Side-chain substitutions in a minibinder against a 2EXR domain-containing protein

The target is a 2EXR domain-containing protein from Mycosphaerellaceae.

Target sequence: MATFTCLPTELRLAIWQYSMPEPRNLILTWTGDDFKSNTPPPYVAHICHEAREEALKQYELTFAARGRRARVLFDFSKDTLYITDDALIMLTPKTLSRIQKLKHFRNDSFMAQKCSS

Starting binder sequence: MEEALRLIKKLVEIAEKNKGDKELHKFIYFFAEILMEILYREMRRNPNYDEKVVRKIMEKYYEIVRIIRSN

Modelled complex:
Amino acid sequence: MATFTCLPTELRLAIWQYSMPEPRNLILTWTGDDFKSNTPPPYVAHICHEAREEALKQYELTFAARGRRARVLFDFSKDTLYITDDALIMLTPKTLSRIQKLKHFRNDSFMAQKCSS
Amino acid sequence: MEEALRLIKKLVEIAEKNKGDKELHKFIYFFAEILMEILYREMRRNPNYDEKVVRKIMEKYYEIVRIIRSN
Repeated sequence: MATFTCLPTELRLAIWQYSMPEPRNLILTWTGDDFKSNTPPPYVAHICHEAREEALKQYELTFAARGRRARVLFDFSKDTLYITDDALIMLTPKTLSRIQKLKHFRNDSFMAQKCSS
Repeated sequence: MEEALRLIKKLVEIAEKNKGDKELHKFIYFFAEILMEILYREMRRNPNYDEKVVRKIMEKYYEIVRIIRSN
């Protein structure tokens, strides 16, 4: 007996869709050669293949330096990007134009936190 | 939060209708735990949450655990 068929696909998808986080404040910094997010990715994107496919309908992999693979999940319609000056200048004009909620912050204020560089 | 209650009620219903199906119960428990993680995250982000709804959700989660362990 196929046990997985007893849990309806509709119910599974509803749970994945419900598991999507509220709009996030994503903190994006520059390492010297790539972007770095200090904000955890949406949990749903890492549970299983089905959950990740649902997450990718809402979130897009983006924020890559030239020659690098995009690894940061971002929702251009809902998330707010908090970005340092050195990371901001590394964004392409195309990517920058897609960001609806952007907040600029000073590097020294952020760099004074406990984070190691 | 009402969506979490709706979803976990459906998981309980399926668990009760399929007693003895241990593999299906593993999937139900897996999804129930995901719903609980979401619930705790929502409670942290909205401290004015409705405690009655949260208690109902937790009671349904414990009902799933009880059904599964009775197998």

All structures and outcomes described here are computed, and none is measured.

The first trial puts tyrosine in place of Phe31 and leucine in place of Ile34, both in the binder's second helix. The mutant is predicted to bind less avidly than the starting design, which serves as the baseline. The substitutions add a hydroxyl and move a branch point, but their effects cannot be separated, and neither design is placed reliably enough to assign contacts.

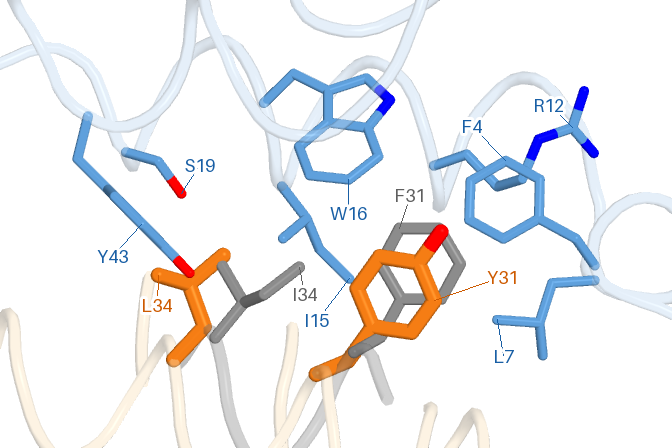
Tyrosine and leucine (orange) in place of binder Phe31 and Ile34 (gray), with target residues including Phe4, Ile15 and Trp16 (blue). Only one of the repeated predictions is pictured each time, with dashes for its possible hydrogen bonds; only those that persist from model to model count as bonds in the text.

With glycine in place of Arg41 in the second helix, the design is expected to prove an equivalent binder, and the baseline stays. Removing the long, positive side chain leaves the binding mode unresolved.

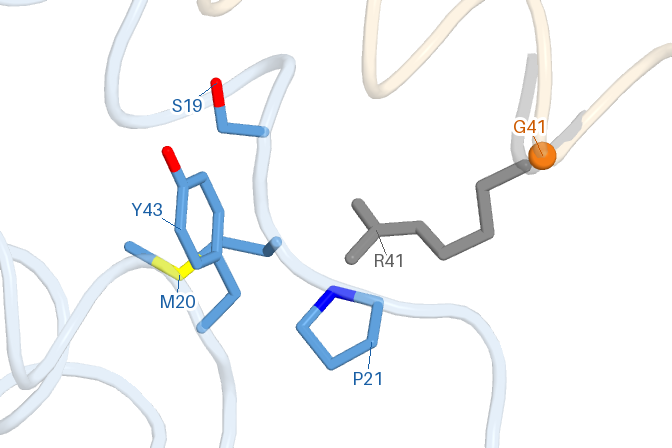
Glycine in place of binder Arg41, with target Ser19, Met20, Pro21 and Tyr43.

Leucine in place of Phe30, in the same binder helix, is predicted to come out behind the baseline. The lost aromatic surface may matter, but no dependable contacts are available to support this.

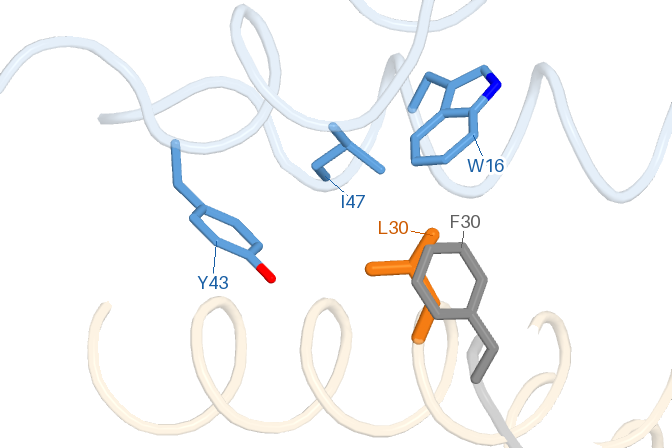
Leucine in place of binder Phe30, with target Trp16, Tyr43 and Ile47.

Versus the baseline, leucine in place of Ala4 in the binder's first helix is computed to bind about equally well, and is not retained. The added hydrophobic bulk does not settle where the binder sits.

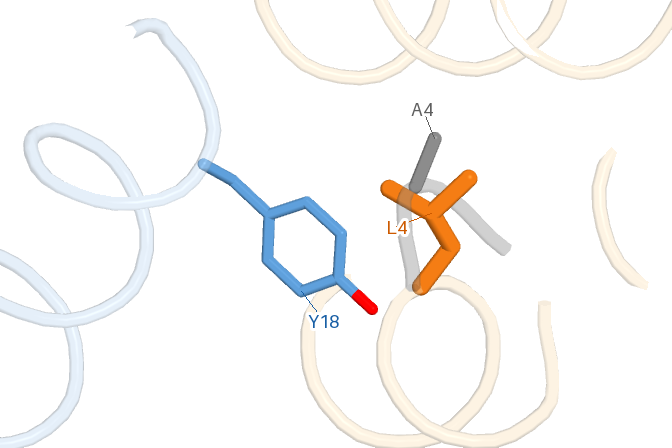
Leucine in place of binder Ala4, with target Tyr18.

With isoleucine in place of its first-helix Leu7, the binder is modelled to hold the target less firmly. Branching next to the backbone suits a helix less well, a possible cause that the uncertain complexes cannot confirm.

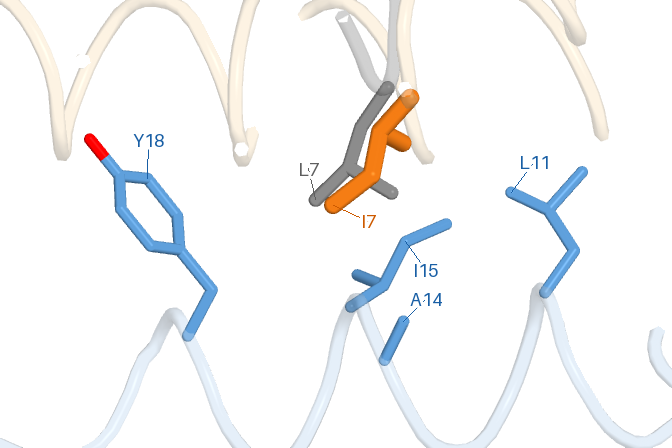
Isoleucine in place of binder Leu7, with target Leu11, Ala14, Ile15 and Tyr18.

By prediction, methionine in place of binder Phe31 would make binding little different, so phenylalanine stays. A flexible nonpolar chain may stand in for the ring, although the docking remains ambiguous.

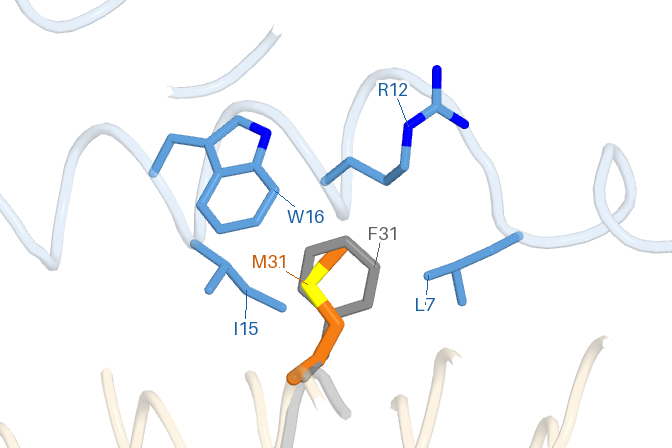
Methionine in place of binder Phe31, with target Leu7, Arg12, Ile15 and Trp16.

The mutant with tryptophan in place of binder Phe30 is expected to bind less avidly than the baseline. Its contacts are unclear, but since smaller leucine and larger tryptophan both lose ground, phenylalanine's size or shape may suit this position.

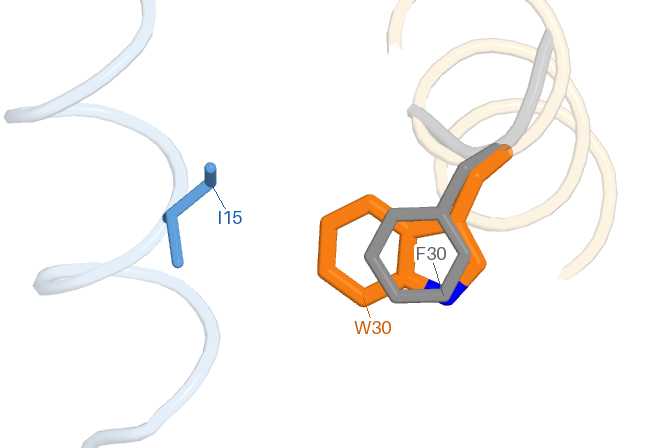
Tryptophan in place of binder Phe30, with target Ile15 and the old binder overlaid on the new pose.

With valine in place of Leu11 in its first helix, the design is predicted to prove an inferior binder. Valine is shorter and a poorer helix former, though without a trustworthy complex either explanation is conjecture.

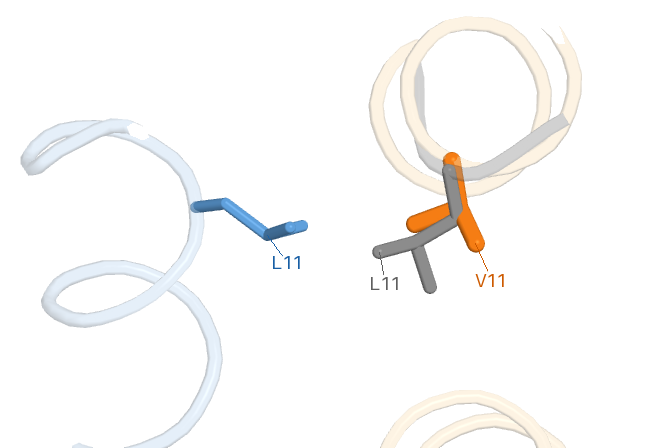
Valine in place of binder Leu11, with the target's own Leu11 and the old binder overlaid on the new pose.

Leucine in place of Asn18, in a binder loop, is expected to fall behind the baseline. Asparagine often suits turns, so the cost may lie within the binder; the interface is too uncertain to say.

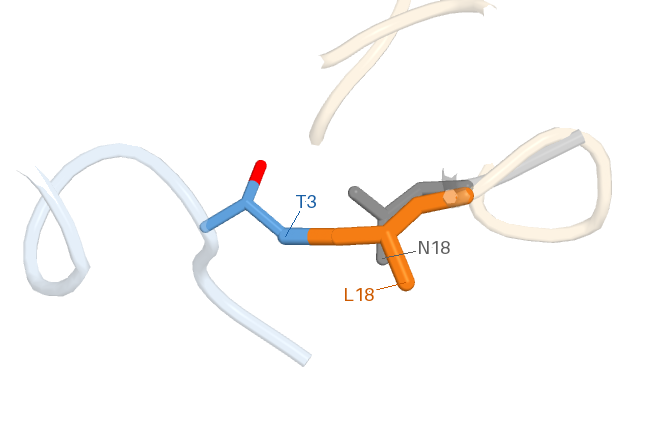
Leucine in place of binder Asn18, with target Thr3 and the old binder overlaid on the new pose.

Against the baseline, threonine in place of binder Ile34 is computed to bind worse. Threonine keeps the branching but is smaller and more polar, suggesting a need for hydrophobic surface, although no target partner can be assigned.

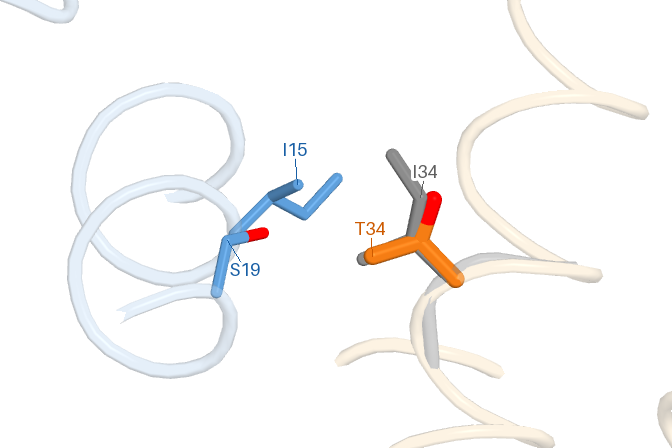
Threonine in place of binder Ile34, with target Ile15 and Ser19 and the old binder overlaid on the new pose.

With valine in place of its second-helix Ile38, the binder is predicted to hold the target more firmly, and this variant becomes the baseline. The previously uncertain complex now has a well-defined arrangement, with Val38 resting against Tyr18 and Ser19 of a target helix. Valine is one carbon smaller, so it may fit where isoleucine crowds the two surfaces.

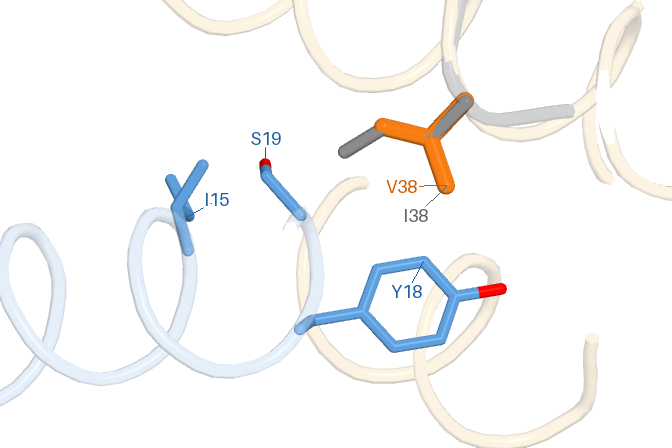
Valine in place of binder Ile38, with target Ile15, Tyr18 and Ser19.

In the next trial, proline in place of binder Leu7 would make predicted binding far weaker. The leucine lies against target Ala14, Ile15 and Tyr18, whereas the variant has no reliable placement. Proline probably both removes this packing and distorts the first helix. Like isoleucine earlier, it is less suited to a helix than leucine.

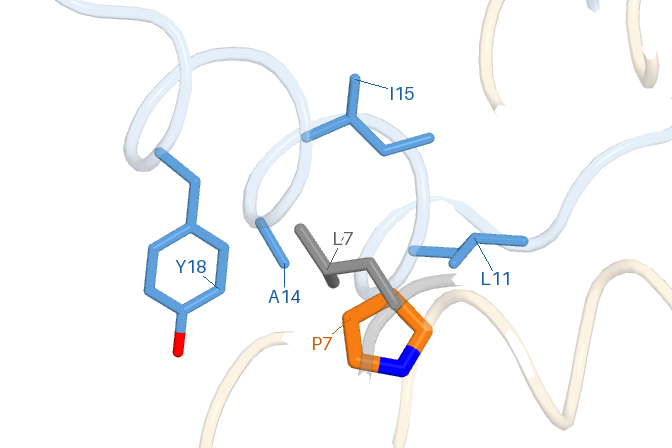
Proline in place of binder Leu7, with target Leu11, Ala14, Ile15 and Tyr18.

The mutant with asparagine in place of binder Ile34 is expected to bind less avidly than the baseline. Isoleucine contacts target Trp16, and with asparagine the docking becomes uncertain. Together with the threonine result, this suggests that the indole ring is better met by a nonpolar side chain.

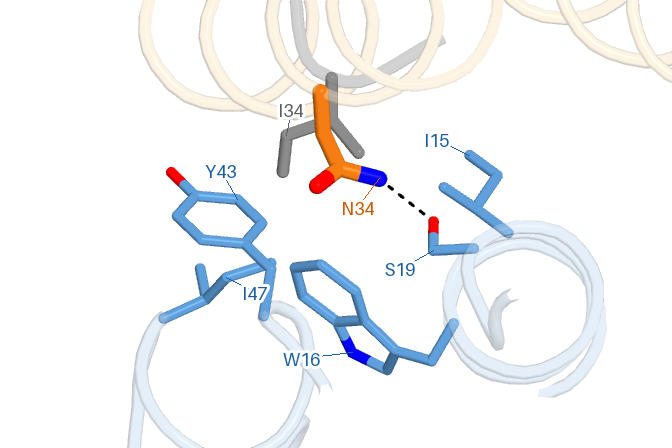
Asparagine in place of binder Ile34, with target residues including Trp16, Tyr43 and Ile47.

With tyrosine in place of Phe31 and phenylalanine in place of Leu35 in its second helix, the design is predicted to prove a far inferior binder. In the baseline, Phe31 nestles among target Phe4, Leu7, Arg12, Ile15 and Trp16, while Leu35 meets target Ile15 and Tyr18. The variant loses any clear binding mode. A buried hydroxyl or an oversized ring could be responsible; Tyr31 appears in two unfavorable pairs but is never tried alone.

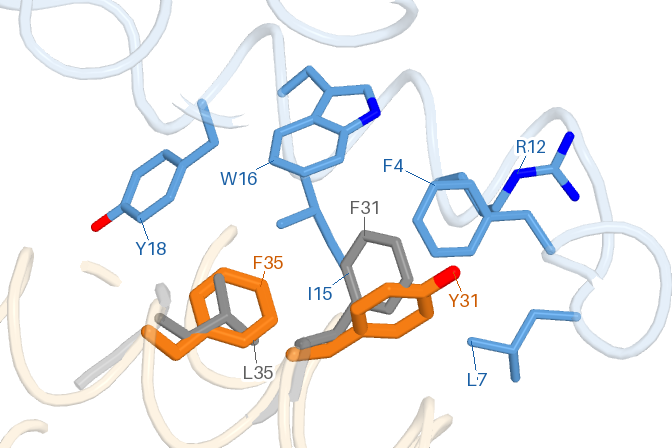
Tyrosine and phenylalanine in place of binder Phe31 and Leu35, overlaid on the earlier design's pose, with target residues including Phe4, Ile15, Trp16 and Tyr18.

Glutamate in place of Phe27, in the binder's second helix, is predicted to come out far ahead of the baseline, and is carried forward with Val38. Phenylalanine lies against Ala2, Thr3 and Phe4 of the target's N-terminal loop. Glutamate instead touches target Phe4, Cys6 and Leu7 and hydrogen-bonds to the backbone of Thr5, Cys6 and Leu7. A carboxylate can accept bonds from exposed backbone amides, which probably anchors the loop more precisely than a phenyl ring can. Elsewhere, binder Leu11 gains contact with target Leu7 and Leu11, and binder Ile28 with target Leu7.

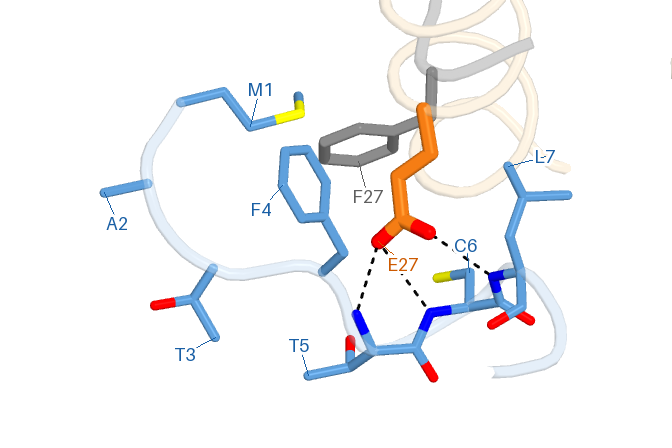
Glutamate in place of binder Phe27, with target residues Met1 through Leu7.

Versus this baseline, a design with tyrosine in place of Leu24 and arginine in place of Glu42, both in the second helix, is computed to bind far better, and both substitutions are kept. Binder Leu24 touches target Cys6 and Leu7, whereas Tyr24 retains only Cys6. Binder Glu42 sits near the likewise negative target Glu22, whereas Arg42 hydrogen-bonds to the backbone of target Tyr18 and Met20 and leans on Tyr18. Relief of repulsion and the new bonds plausibly contribute, but neither substitution is isolated.

The surrounding packing also shifts. Binder Glu37 and Val38 reach target Tyr43, and binder Phe30 exchanges target Trp16 for Met1. Binder Leu11 loses target Leu11, and binder Ile28 loses target Leu7.

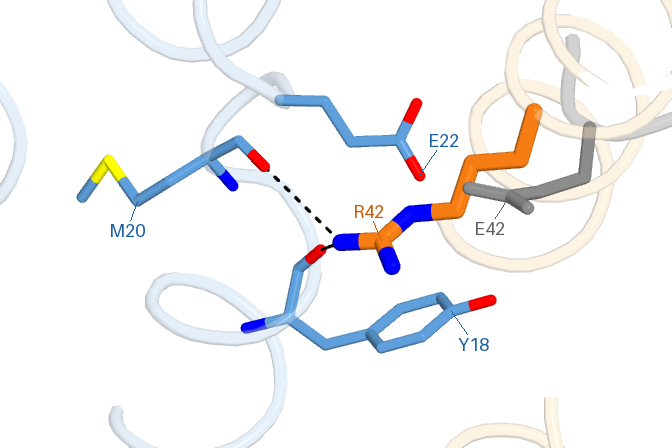
Arginine in place of binder Glu42, with target Tyr18, Met20 and Glu22.

With proline in place of its Glu37, the binder is modelled to hold the target less firmly, so glutamate stays. Glu37 rests against target Tyr43, while proline makes no persistent target contact. Binder Val38 and Arg41 also lose Tyr43, suggesting that proline disturbs this stretch of the second helix. Binder Ile14 gains target Pro8 and binder Phe30 returns from target Met1 to Trp16, apparently without compensating.

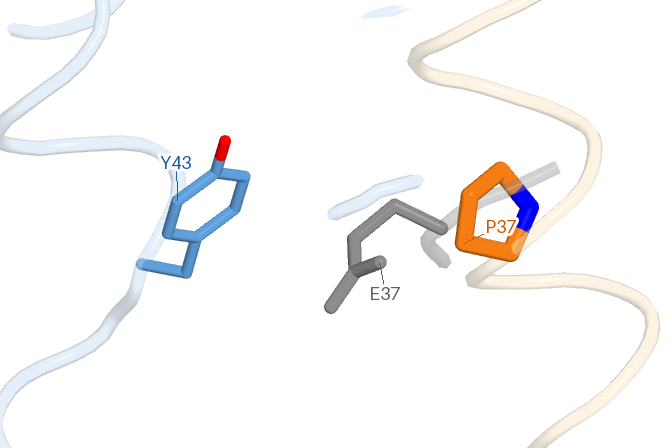
Proline in place of binder Glu37, with target Tyr43.

The best design overall carries Tyr24, Glu27, Val38 and Arg42. It has a confidently modelled interface and is predicted to bind far better than the starting design.

Final binder sequence: MEEALRLIKKLVEIAEKNKGDKEYHKEIYFFAEILMEVLYRRMRRNPNYDEKVVRKIMEKYYEIVRIIRSN

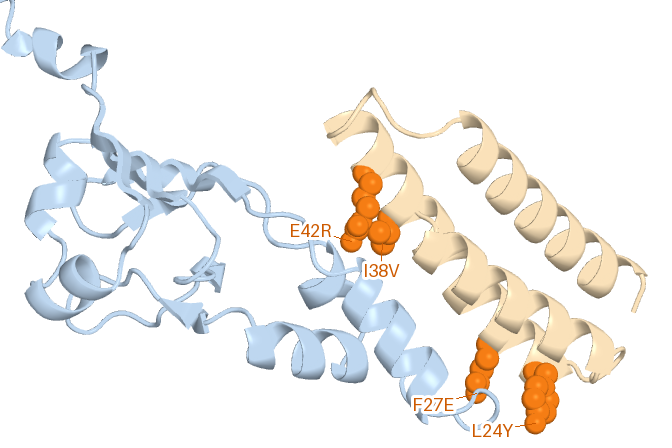
The final complex, with the target pale blue, the binder pale orange and the side chains that differ from the start as orange spheres.

Against this target, the predictions favor a hydrophobic center flanked by side chains that hydrogen-bond to the target's backbone. Binder Leu7, Leu11, Phe31 and Leu35 surround target Ile15, while binder Phe30 and Ile34 extend the packing across target Phe4, Trp16 and Ile47. Leucine is preferred at binder positions 7 and 11, phenylalanine at 30, a nonpolar residue at 34 and compact valine at 38. Position 31 is well served by phenylalanine, with methionine comparable in the starting design.

On one flank, the predictions favor glutamate at binder position 27 to accept bonds from the target's N-terminal loop. On the other, they favor arginine at 42, a positive hydrogen-bond donor near target Glu22, at least when paired with binder Tyr24. They disfavor proline at the binder's helical positions 7 and 37, small polar residues at 34, leucine at loop position 18, and Tyr31 combined with either Leu34 or Phe35.